# Substitutions in an antibody that binds acyl carrier protein

Target, acyl carrier protein from Clostridia: MELEKIREILVEQLGVSEDEIDLNSSLTDDLGADSLDLVELVMAMEQEFDIEIHDEDAENIQTVGDAVNYVKEKAL

Starting antibody Fv, heavy (HC) then light (LC) variable domain, each numbered sequentially: VH: EVQLVESGGSVVQPGRALRLSCAASGITLRVIESYWVRQAPGKGLEWLGVILELINTTYYADSVKGRFTISRDNSKNTLYLQMNSLRIEDTAVYYCAKRLGDGDDPHNYTTVWGQGTTVTVSS VL: QSVLTQPRSVSGSPGQSVTISCTGTSSDVRLFRRLSWYQQHPGKAPKFMIYDVSKRASGVPDRFSGSKSGNTASLIISGLQAEDEADYYCSSFAKGFPLVFGGGTQLTVL

Predicted complex (target, then binder):
Amino acid sequence: MELEKIREILVEQLGVSEDEIDLNSSLTDDLGADSLDLVELVMAMEQEFDIEIHDEDAENIQTVGDAVNYVKEKAL
Amino acid sequence: EVQLVESGGSVVQPGRALRLSCAASGITLRVIESYWVRQAPGKGLEWLGVILELINTTYYADSVKGRFTISRDNSKNTLYLQMNSLRIEDTAVYYCAKRLGDGDDPHNYTTVWGQGTTVTVSS
Amino acid sequence: QSVLTQPRSVSGSPGQSVTISCTGTSSDVRLFRRLSWYQQHPGKAPKFMIYDVSKRASGVPDRFSGSKSGNTASLIISGLQAEDEADYYCSSFAKGFPLVFGGGTQLTVL
């Protein structure tokens, strides 16, 4: 499940608890990701889901839900 | 070699608007953040705002929020600072800066600065 | 609204070591996660010196080093040289403050 895997990545990289993560959570404002954390997230998503995320697509990944939706769309 | 060149600084009257540009060349690394910083004569560095490039999100310092807007034109590798309702206290040297990172190792990065452009707000 | 505090000035003699401190508000542990140091000579743009608290930027002499202890980061300059006379700024990321600067420290080499 895409959400479960993304939640695991966020817990590992940001040190947040699973309880802090929902689909509406802003990666920066709610979860405290800095710019380098965002780069690491994109790289982890590419590796976990075996996808390539171009910079223009990454622009639209601002919430946990955005990340989940992006991965679901690429799996189709 | 990465170079950032600011332009658009001038002498203007209070209440006027001004747009600064920051043209980038030689960038071969991922741009992580782009930001504007100013320095009033004899004062320290004051952060104005930043674009988190990966998610295209902007943040502003309270001192300029609502008056200043950061934008970019990626086709021209140019960052902009639109400054509205200028005040005498906006007089400063304005720098652009970019944090550049290795896409294979996000723990290796550098920050490059332009040489600045001077804005003077005077009646 | 700086959340990073630096002494206004520090001085040292050639060949000595000096330390410039950068102290944060106590509640935000993120201030010292990716703290950077910049050097600025008069009339010049800031120069990227130290990042992630203790990593030297490319081309920076190894007499510049960084560390942290508790709520304070330190820039240490050993073997002080006349060219080190400059202003030094710490800078970091914090939740709600994607970039903050300390007030700056003027280093004088006597």
């Amino acid at each position: 499940m895409e959400l479960e895997k993304i939640r695991e990545i966020l817990v590992e990289q940001l040190g947040v608890s699973e309880d802090e993560i929902d689909l509406n959570s802003s990666l920066t404002d709610d979860l405290g990701a800095d710019s380098l954390d965002l780069v690491e997230l994109v790289m982890a998503m590419e590796q976990e889901f075996d996808i390539e995320i171009h910079d223009e697509d990454a622009e639209n990944i601002q919430t946990v839900g955005d990340a989940v939706n992006y991965v679901k769309e690429k799996a189709l | 070699e990465v170079q950032l060149v600011e332009s658009g600084g001038s002498v203007v009257q209070p209440g006027r608007a001004l747009r600064l540009s920051c043209a980038a060349s030689g960038i071969t690394l991922r741009v992580i953040e782009s930001y504007w910083v100013r320095q009033a004569p004899g004062k320290g560095l004051e952060w104005l705002g930043v674009i988190l490039e990966l998610i295209n999100t902007t943040y502003y310092a309270d001192s300029v929020k609502g008056r200043f807007t950061i934008s970019r034109d990626n086709s021209k590798n140019t960052l902009y600072l639109q400054m509205n309702s200028l005040r005498i206290e906006d007089t400063a040297v304005y720098y652009c800066a970019k944090r550049l990172g290795d896409g294979d190792d996000p723990h290796n990065y550098t920050t490059v600065w332009g040489q600045g452009t001077t804005v003077t707000v005077s009646s | 609204q700086s959340v990073l505090t630096q002494p206004r000035s520090v001085s040292g003699s050639p060949g000595q070591s000096v330390t410039i401190s950068c102290t944060g508000t106590s509640s935000d542990v993120r201030l010292f996660r990716r703290l950077s140091w910049y050097q600025q000579h008069p009339g010049k743009a800031p120069k990227f010196m130290i990042y992630d608290v203790s990593k030297r930027a490319s081309g920076v002499p190894d007499r510049f080093s960084g560390s942290k202890s508790g709520n304070t980061a330190s820039l240490i300059i050993s073997g002080l040289q006349a060219e080190d006379e400059a202003d030094y700024y710490c800078s970091s990321f914090a939740k709600g403050f994607p970039l903050v600067f300390g007030g700056g420290t003027q280093l004088t080499v006597l």

Every structure and binding outcome described here is computed, not measured, and should not be taken as experimental evidence.

## HC N56D and HC Y109R

Problem: In the parent sequence, N56 in CDR-H2 packs against target E59, and Y109 in CDR-H3 packs against target L36. What happens when the first becomes an acid and the second a base?

Solution: The variant is predicted to weaken binding severely, so the parent sequence stays. The model finds no trustworthy bound arrangement, leaving no new contacts to read. Placing an acid near E59 probably invites repulsion, but the two substitutions are not separated.

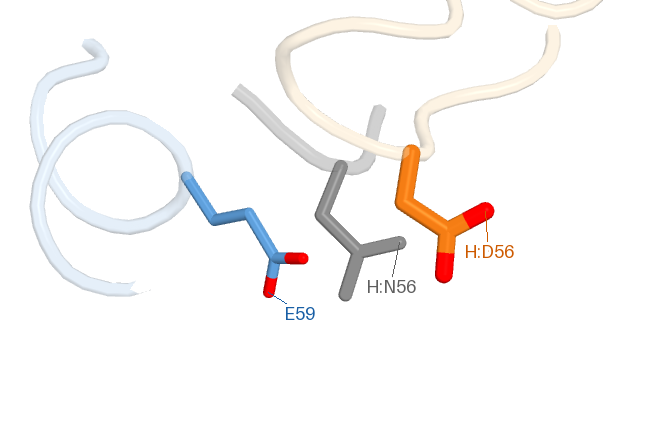
HC N56D near target E59, with the old side chain gray, the new one orange and target residues blue. Throughout, dashed lines are the polar contacts of just the one model drawn; some don't hold up in repeat predictions, and the text doesn't count them.

## LC F32L and LC K95G

Problem: F32 in CDR-L1 has no steady target contact. K95 in CDR-L3 uses its side chain to hydrogen-bond to the backbone of target D30. How much does the pair matter?

Solution: The change is computed to be neither favorable nor unfavorable, and the parent sequence is kept. Neither L32 nor G95 makes a steady contact, so the lysine's hydrogen bond is lost at no visible cost. It probably contributes little, unless the two effects cancel.

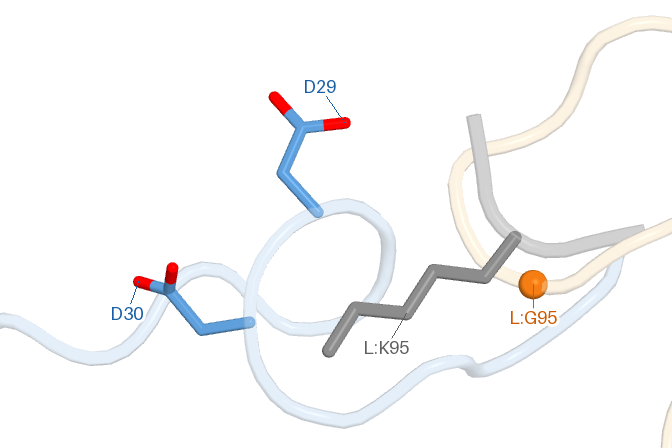
LC K95G near target D29 and D30.

## HC L52V and LC P98R

Problem: L52 in CDR-H2 only grazes target T28 and S35, while P98 in CDR-L3 touches nothing steadily. Does a trimmed side chain in one loop, with a new charge in the other, help or hurt?

Solution: This variant is predicted to strengthen binding, and both substitutions join the parent sequence. V52 now packs on S35 and LC F97 reaches L38, though HC N56 loses E59. R98 still has no steady contact. The smaller valine may suit S35 better, but the pair shares the credit.

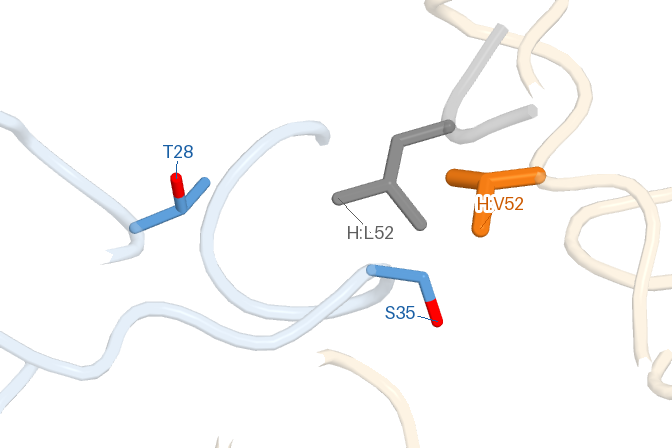
HC L52V near target T28 and S35.

## HC G103Y, HC H107Y and LC R30T

Problem: In CDR-H3, G103 grazes target M43, and H107 packs on and hydrogen-bonds to target E40. In CDR-L1, the R30 side chain hydrogen-bonds to the backbone of target L31. What do two tyrosines and a threonine do instead?

Solution: The trio is expected to enhance affinity, and all three substitutions are carried forward. Y107 packs on L36, D37 and E40 and hydrogen-bonds to D37. Y103 still only grazes M43, and T30 touches nothing steadily. Tyrosine's larger aromatic ring plausibly explains the wider contact at 107, although V52, LC F93 and LC F97 each lose packing.

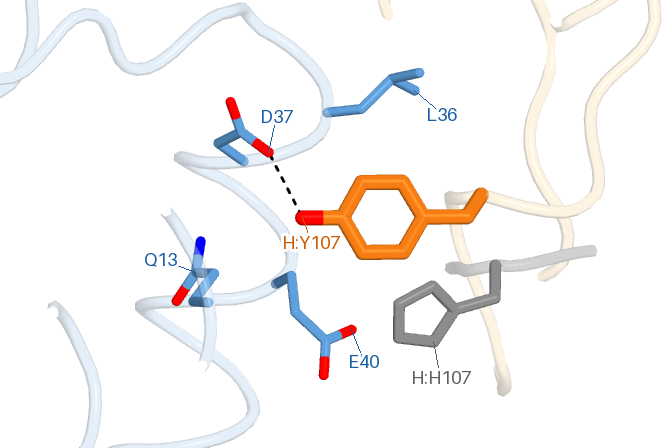
HC H107Y near target Q13, L36, D37 and E40.

## HC R30Y, HC I32L and HC Y103N

Problem: R30 and I32 sit in CDR-H1, the first packing on target V39, the second on S35 and L36. Y103 in CDR-H3 grazes M43. Can tyrosine, leucine and asparagine take over?

Solution: They are computed to be strongly unfavorable together, and the parent sequence is unchanged. Y30 still packs on V39, but L32 keeps only L36, N103 touches nothing steadily, and P106 loses E40 and M43. Removing a positive charge beside an acidic target may contribute; no single substitution can be blamed.

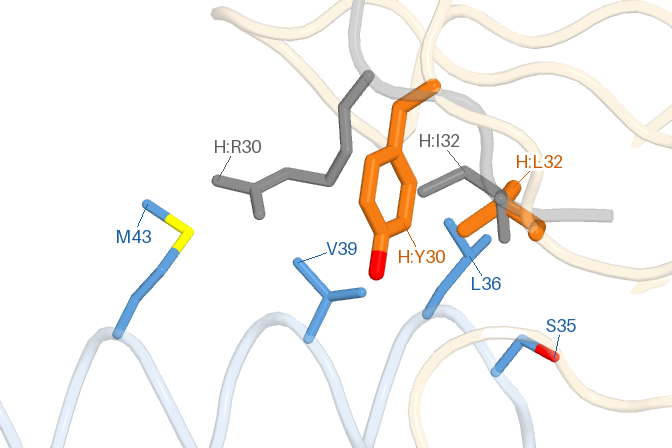
HC I32L and R30Y near target S35, L36, V39 and M43.

## HC E33I and HC Y103K

Problem: E33 in CDR-H1 packs on target S35 and hydrogen-bonds to it; Y103 in CDR-H3 grazes M43. What if the acid becomes greasy and the tyrosine basic?

Solution: Affinity is expected to be greatly reduced, so neither substitution is kept. The whole pose shifts: I33 merely grazes L36, K103 finds no steady contact, and I32 moves from S35 and L36 to V39 and M43. Isoleucine's side chain cannot hydrogen-bond to S35, a likely part of the loss.

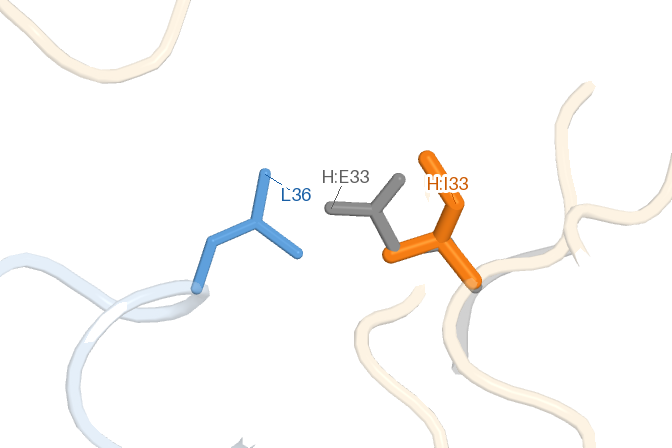
HC E33I near target L36, with the old binder laid onto the new pose.

## HC R99N and HC Y107V

Problem: Both residues lie in CDR-H3. R99 packs on target L36; Y107 packs on L36, D37 and E40 and hydrogen-bonds to D37. What remains with shorter side chains?

Solution: The variant is predicted to weaken binding, and the parent sequence holds. N99 has no steady contact and V107 only grazes L36 and E40, while LC R34 loses its salt bridge with D37. Valine's lack of a polar group probably matters here, though R99N may share the blame.

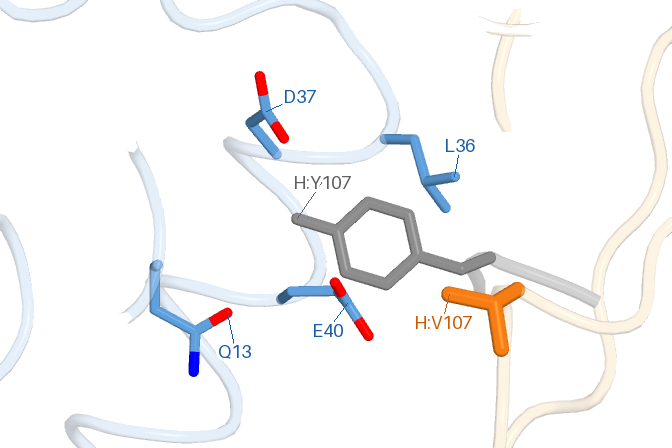
HC Y107V near target Q13, L36, D37 and E40.

## HC E33F and HC L54I

Problem: E33 in CDR-H1 holds target S35 by packing and a hydrogen bond. L54 in CDR-H2 packs on L38, V39 and A58. Will an aromatic ring and a differently branched aliphatic chain serve?

Solution: Together they are computed to be highly unfavorable, and the parent sequence remains. The pose shifts. F33 packs on S35 and V39 but makes no hydrogen bond, which its side chain cannot offer, and I54 trades L38 and A58 for M43. R30, I32 and R99 also lose contacts.

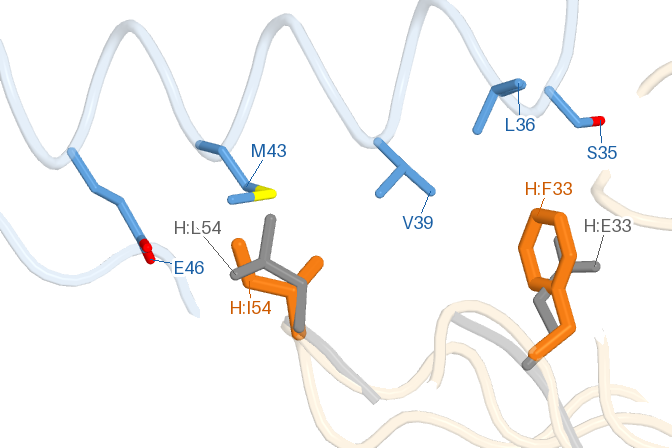
HC L54I and E33F near target S35, L36, V39, M43 and E46, with the old binder laid onto the new pose.

## HC I32L, HC E33D and HC V52L

Problem: I32 packs on target S35 and L36, E33 packs on and hydrogen-bonds to S35, and V52 in CDR-H2 now only grazes S35. Each substitution keeps the broad chemistry. Is that enough?

Solution: No: a large reduction in affinity is expected, and none of the three is adopted. Yet D33 keeps both contacts with S35, L32 swaps S35 for V39, and L52 grazes T28 and S35. Some neighbors gain contacts while R99 and Y107 lose some. The contacts do not explain so large a drop.

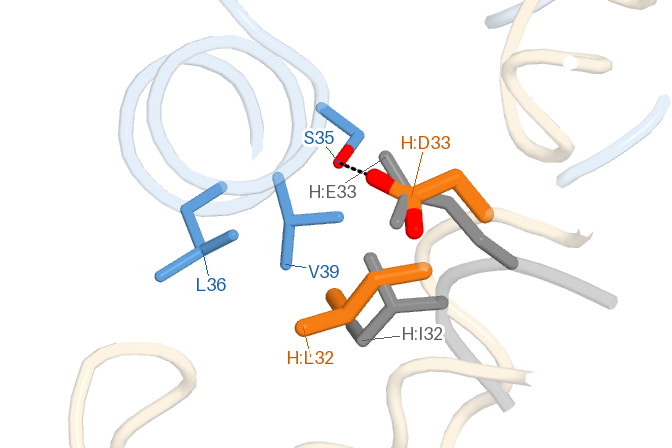
HC I32L and E33D near target S35, L36 and V39.

## HC R99P and HC Y107A

Problem: The same two CDR-H3 positions return, with R99 on target L36 and Y107 on L36, D37 and E40. What do proline and alanine do there?

Solution: Binding is predicted to weaken sharply, leaving the parent sequence in place. Neither new residue has a steady target contact, and P106 lets go of E40. Alanine is probably too small to replace tyrosine, although R99P changes the same loop.

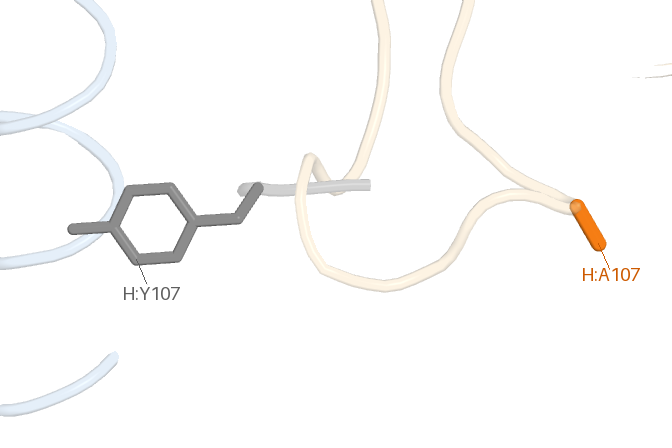
HC Y107A, with the old binder laid onto the new pose and no target residue close enough to be drawn.

## HC I55V and HC P106G

Problem: I55 in CDR-H2 grazes target L38 and E59; P106 in CDR-H3 packs on V39, E40 and M43. What follows from a slightly smaller side chain and from none at all?

Solution: The pair is computed to be unfavorable and is not carried forward. V55 grazes the same residues, but G106 has no steady contact. Y103 moves onto V39 and M43, while Y107 loses L36 and its hydrogen bond to D37. Glycine's missing side chain is a plausible cause.

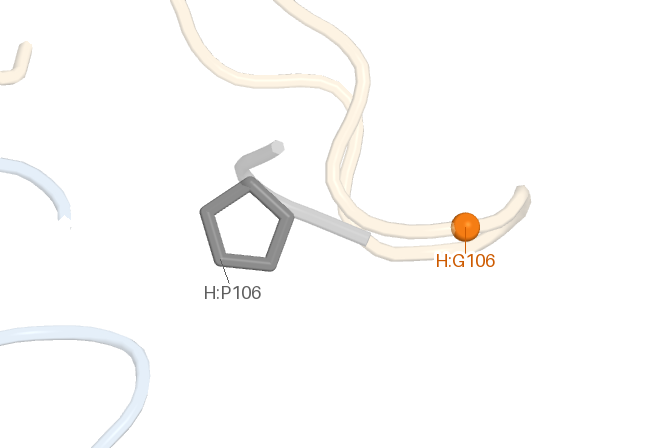
HC P106G, with the old binder laid onto the new pose and no target residue close enough to be drawn.

## HC E33Y and HC D104N

Problem: E33 still packs on and hydrogen-bonds to target S35, and D104 in CDR-H3 grazes M43. Could tyrosine, which can also hydrogen-bond, replace the glutamate?

Solution: The variant is expected to reduce affinity drastically, and the parent sequence stands. With no reliable bound pose, its contacts cannot be interpreted. Tyrosine's bulk may be the difficulty, but D104N came with it.

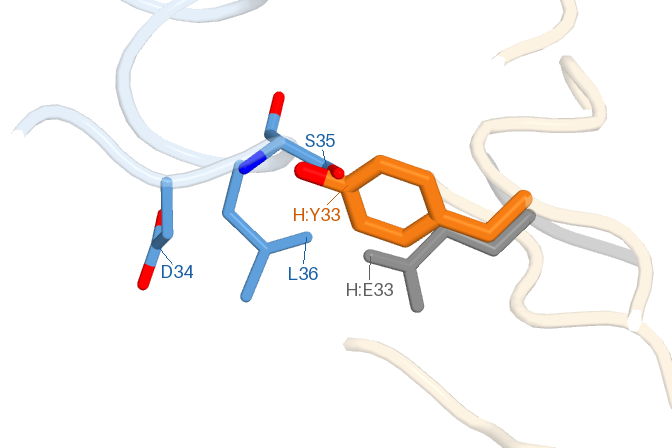
HC E33Y near target D34, S35 and L36, laid onto the earlier design's pose.

## HC I32F and HC L54N

Problem: I32 packs on target S35 and L36; L54 packs on L38, V39 and A58. What does a larger ring at one, and a polar amide at the other, achieve?

Solution: Binding is predicted to be much weaker, so both are dropped. F32 actually adds V39 to its contacts. N54 gives up all its greasy packing for a side-chain hydrogen bond to the backbone of S35. A polar group is probably a poor substitute for leucine there, though F32 is not cleared.

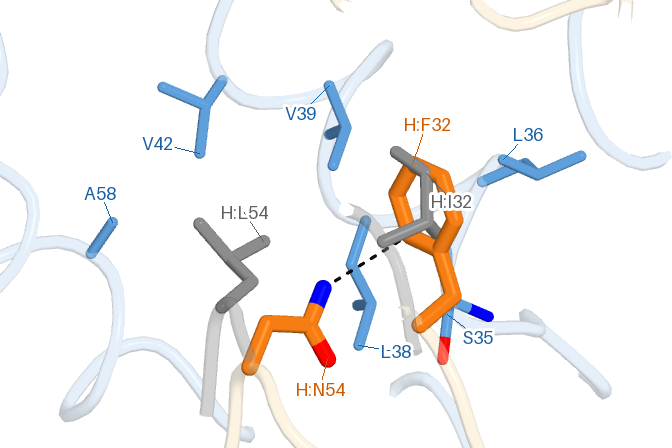
HC L54N and I32F near target S35, L36, L38, V39, V42 and A58.

## HC Y107H and LC F97P

Problem: Y107 packs on target L36, D37 and E40 and hydrogen-bonds to D37. In CDR-L3, F97 packs on T28, D34 and S35. What if 107 returns to its original histidine while 97 becomes proline?

Solution: The variant is computed to be favorable, and both substitutions enter the parent sequence. H107 again packs on and hydrogen-bonds to E40, and P97 keeps only T28. I32 gains V39, V52 regains S35 and L54 gains V42. Histidine and tyrosine can both hydrogen-bond to an acid, which may be why each has appeared in an improved variant; neither was tested alone.

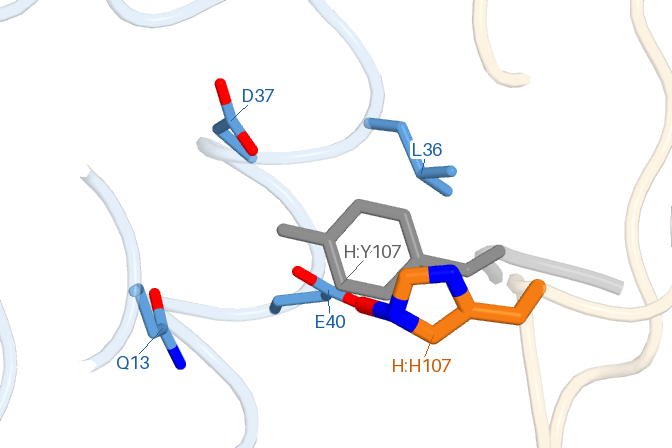
HC Y107H near target Q13, L36, D37 and E40.

## HC Y59N and HC Y109L

Problem: Y59 in CDR-H2 packs on and hydrogen-bonds to target T28; Y109 in CDR-H3 packs on L36. Are the aromatic rings needed?

Solution: Without them, affinity is expected to fall steeply, and the parent sequence is retained. N59 has no steady contact, L109 only grazes L36, and I32 loses V39. The smaller side chains probably cannot cover the same surface, but the two losses are not separated.

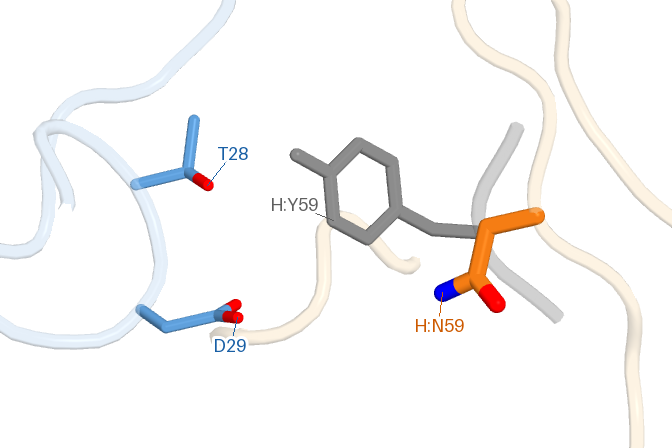
HC Y59N near target T28 and D29.

## HC I32T and HC I55L

Problem: I32 now packs on target S35, L36 and V39. I55 packs on L38 and Q62, and its backbone hydrogen-bonds to Q62. How do threonine and leucine compare?

Solution: They are predicted to weaken binding by a wide margin, and neither is kept. T32 retains only L36, and L55 only L38, without the backbone hydrogen bond. Threonine is smaller and more polar than isoleucine, a likely handicap among greasy neighbors.

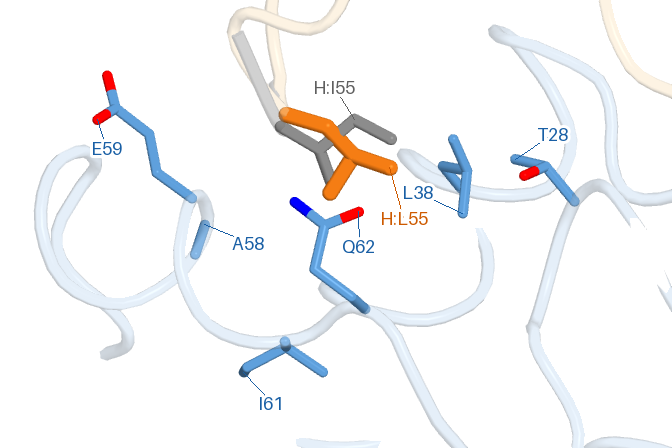
HC I55L near target T28, L38, A58, E59, I61 and Q62.

## HC I55T, HC N56Y and HC Y59L

Problem: Three CDR-H2 residues change at once: I55 on target L38 and Q62, N56 on E59, and Y59 on T28. Which contacts survive?

Solution: The trio is computed to be unfavorable, and the parent sequence persists. T55 keeps its backbone hydrogen bond to Q62 but loses the packing, Y56 only grazes E59, and L59 has no steady contact. Leucine's side chain cannot hydrogen-bond to T28, which may be one cause among several.

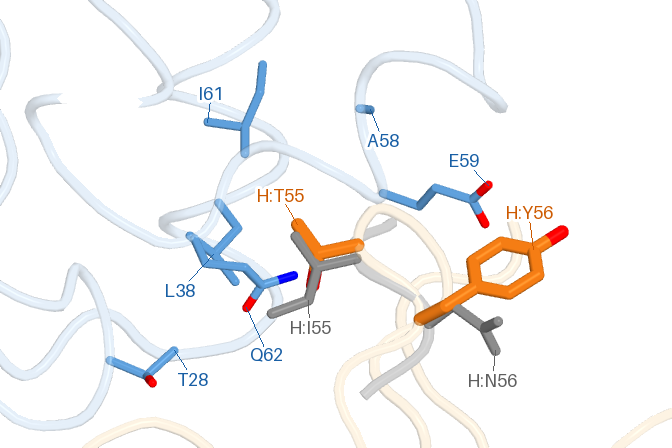
HC I55T and N56Y near target T28, L38, A58, E59, I61 and Q62.

## HC I32L and LC G96N

Problem: I32 packs on target S35, L36 and V39, while G96 in CDR-L3 grazes T28, G32, A33 and D34. Can a new polar side chain at 96 pay for leucine at 32?

Solution: Apparently not: the variant is expected to reduce affinity, and both substitutions are left out. N96 packs on G32 and D34, and its side chain hydrogen-bonds to the backbone of G32. But L32 keeps only V39, and L54, Y59 and LC P97 each lose packing. Those losses probably outweigh the gain.

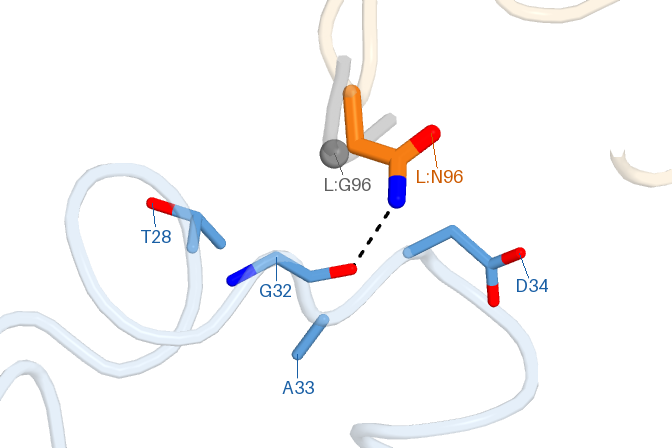
LC G96N near target T28, G32, A33 and D34.

## The best design

The last parent sequence is the overall best, and is predicted to bind far more strongly than the start. It carries HC L52V and G103Y, with LC R30T, F97P and P98R; HC 107 is histidine, as at the outset.

Final antibody Fv: VH: EVQLVESGGSVVQPGRALRLSCAASGITLRVIESYWVRQAPGKGLEWLGVIVELINTTYYADSVKGRFTISRDNSKNTLYLQMNSLRIEDTAVYYCAKRLGDYDDPHNYTTVWGQGTTVTVSS VL: QSVLTQPRSVSGSPGQSVTISCTGTSSDVTLFRRLSWYQQHPGKAPKFMIYDVSKRASGVPDRFSGSKSGNTASLIISGLQAEDEADYYCSSFAKGPRLVFGGGTQLTVL

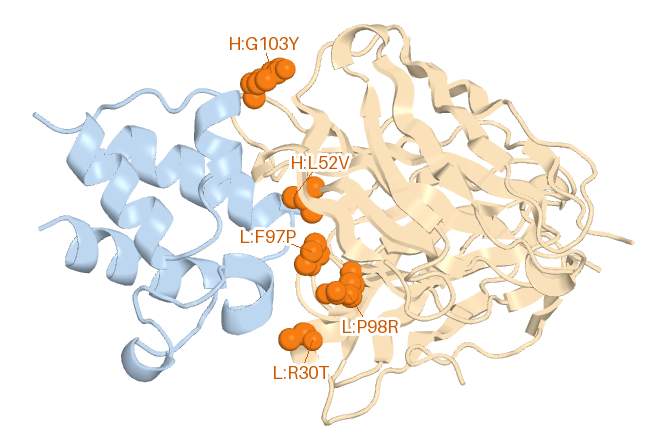
The whole final complex, target pale blue and binder pale orange, with side chains that differ from the start as orange spheres.

## What this target wants from a binder

The predictions favor a greasy heavy-chain core facing target L36, L38, V39 and M43. Position 32 wants isoleucine: leucine, phenylalanine and threonine all appear only in weaker variants, always with company. L54 and I55 favor keeping their aliphatic side chains, and P106 its packing.

Around that core, polar contacts need the right shape. E33 pairs with S35, and every replacement tried coincides with a large predicted loss, even aspartate, which keeps the contacts. Y59 serves T28 and Y109 serves L36; both favor an aromatic ring. Position 107 accepts histidine or tyrosine near D37 and E40, while valine and alanine accompany losses.

The target's acids D34 and D37 form modelled salt bridges with LC R33 and R34, which were never varied, so keeping them is sensible but untested. LC K95 looks dispensable.

Avoid an acid near E59, small residues at HC 107, and polar ones at HC 54. Because every variant combined substitutions, these are leanings, best checked one change at a time.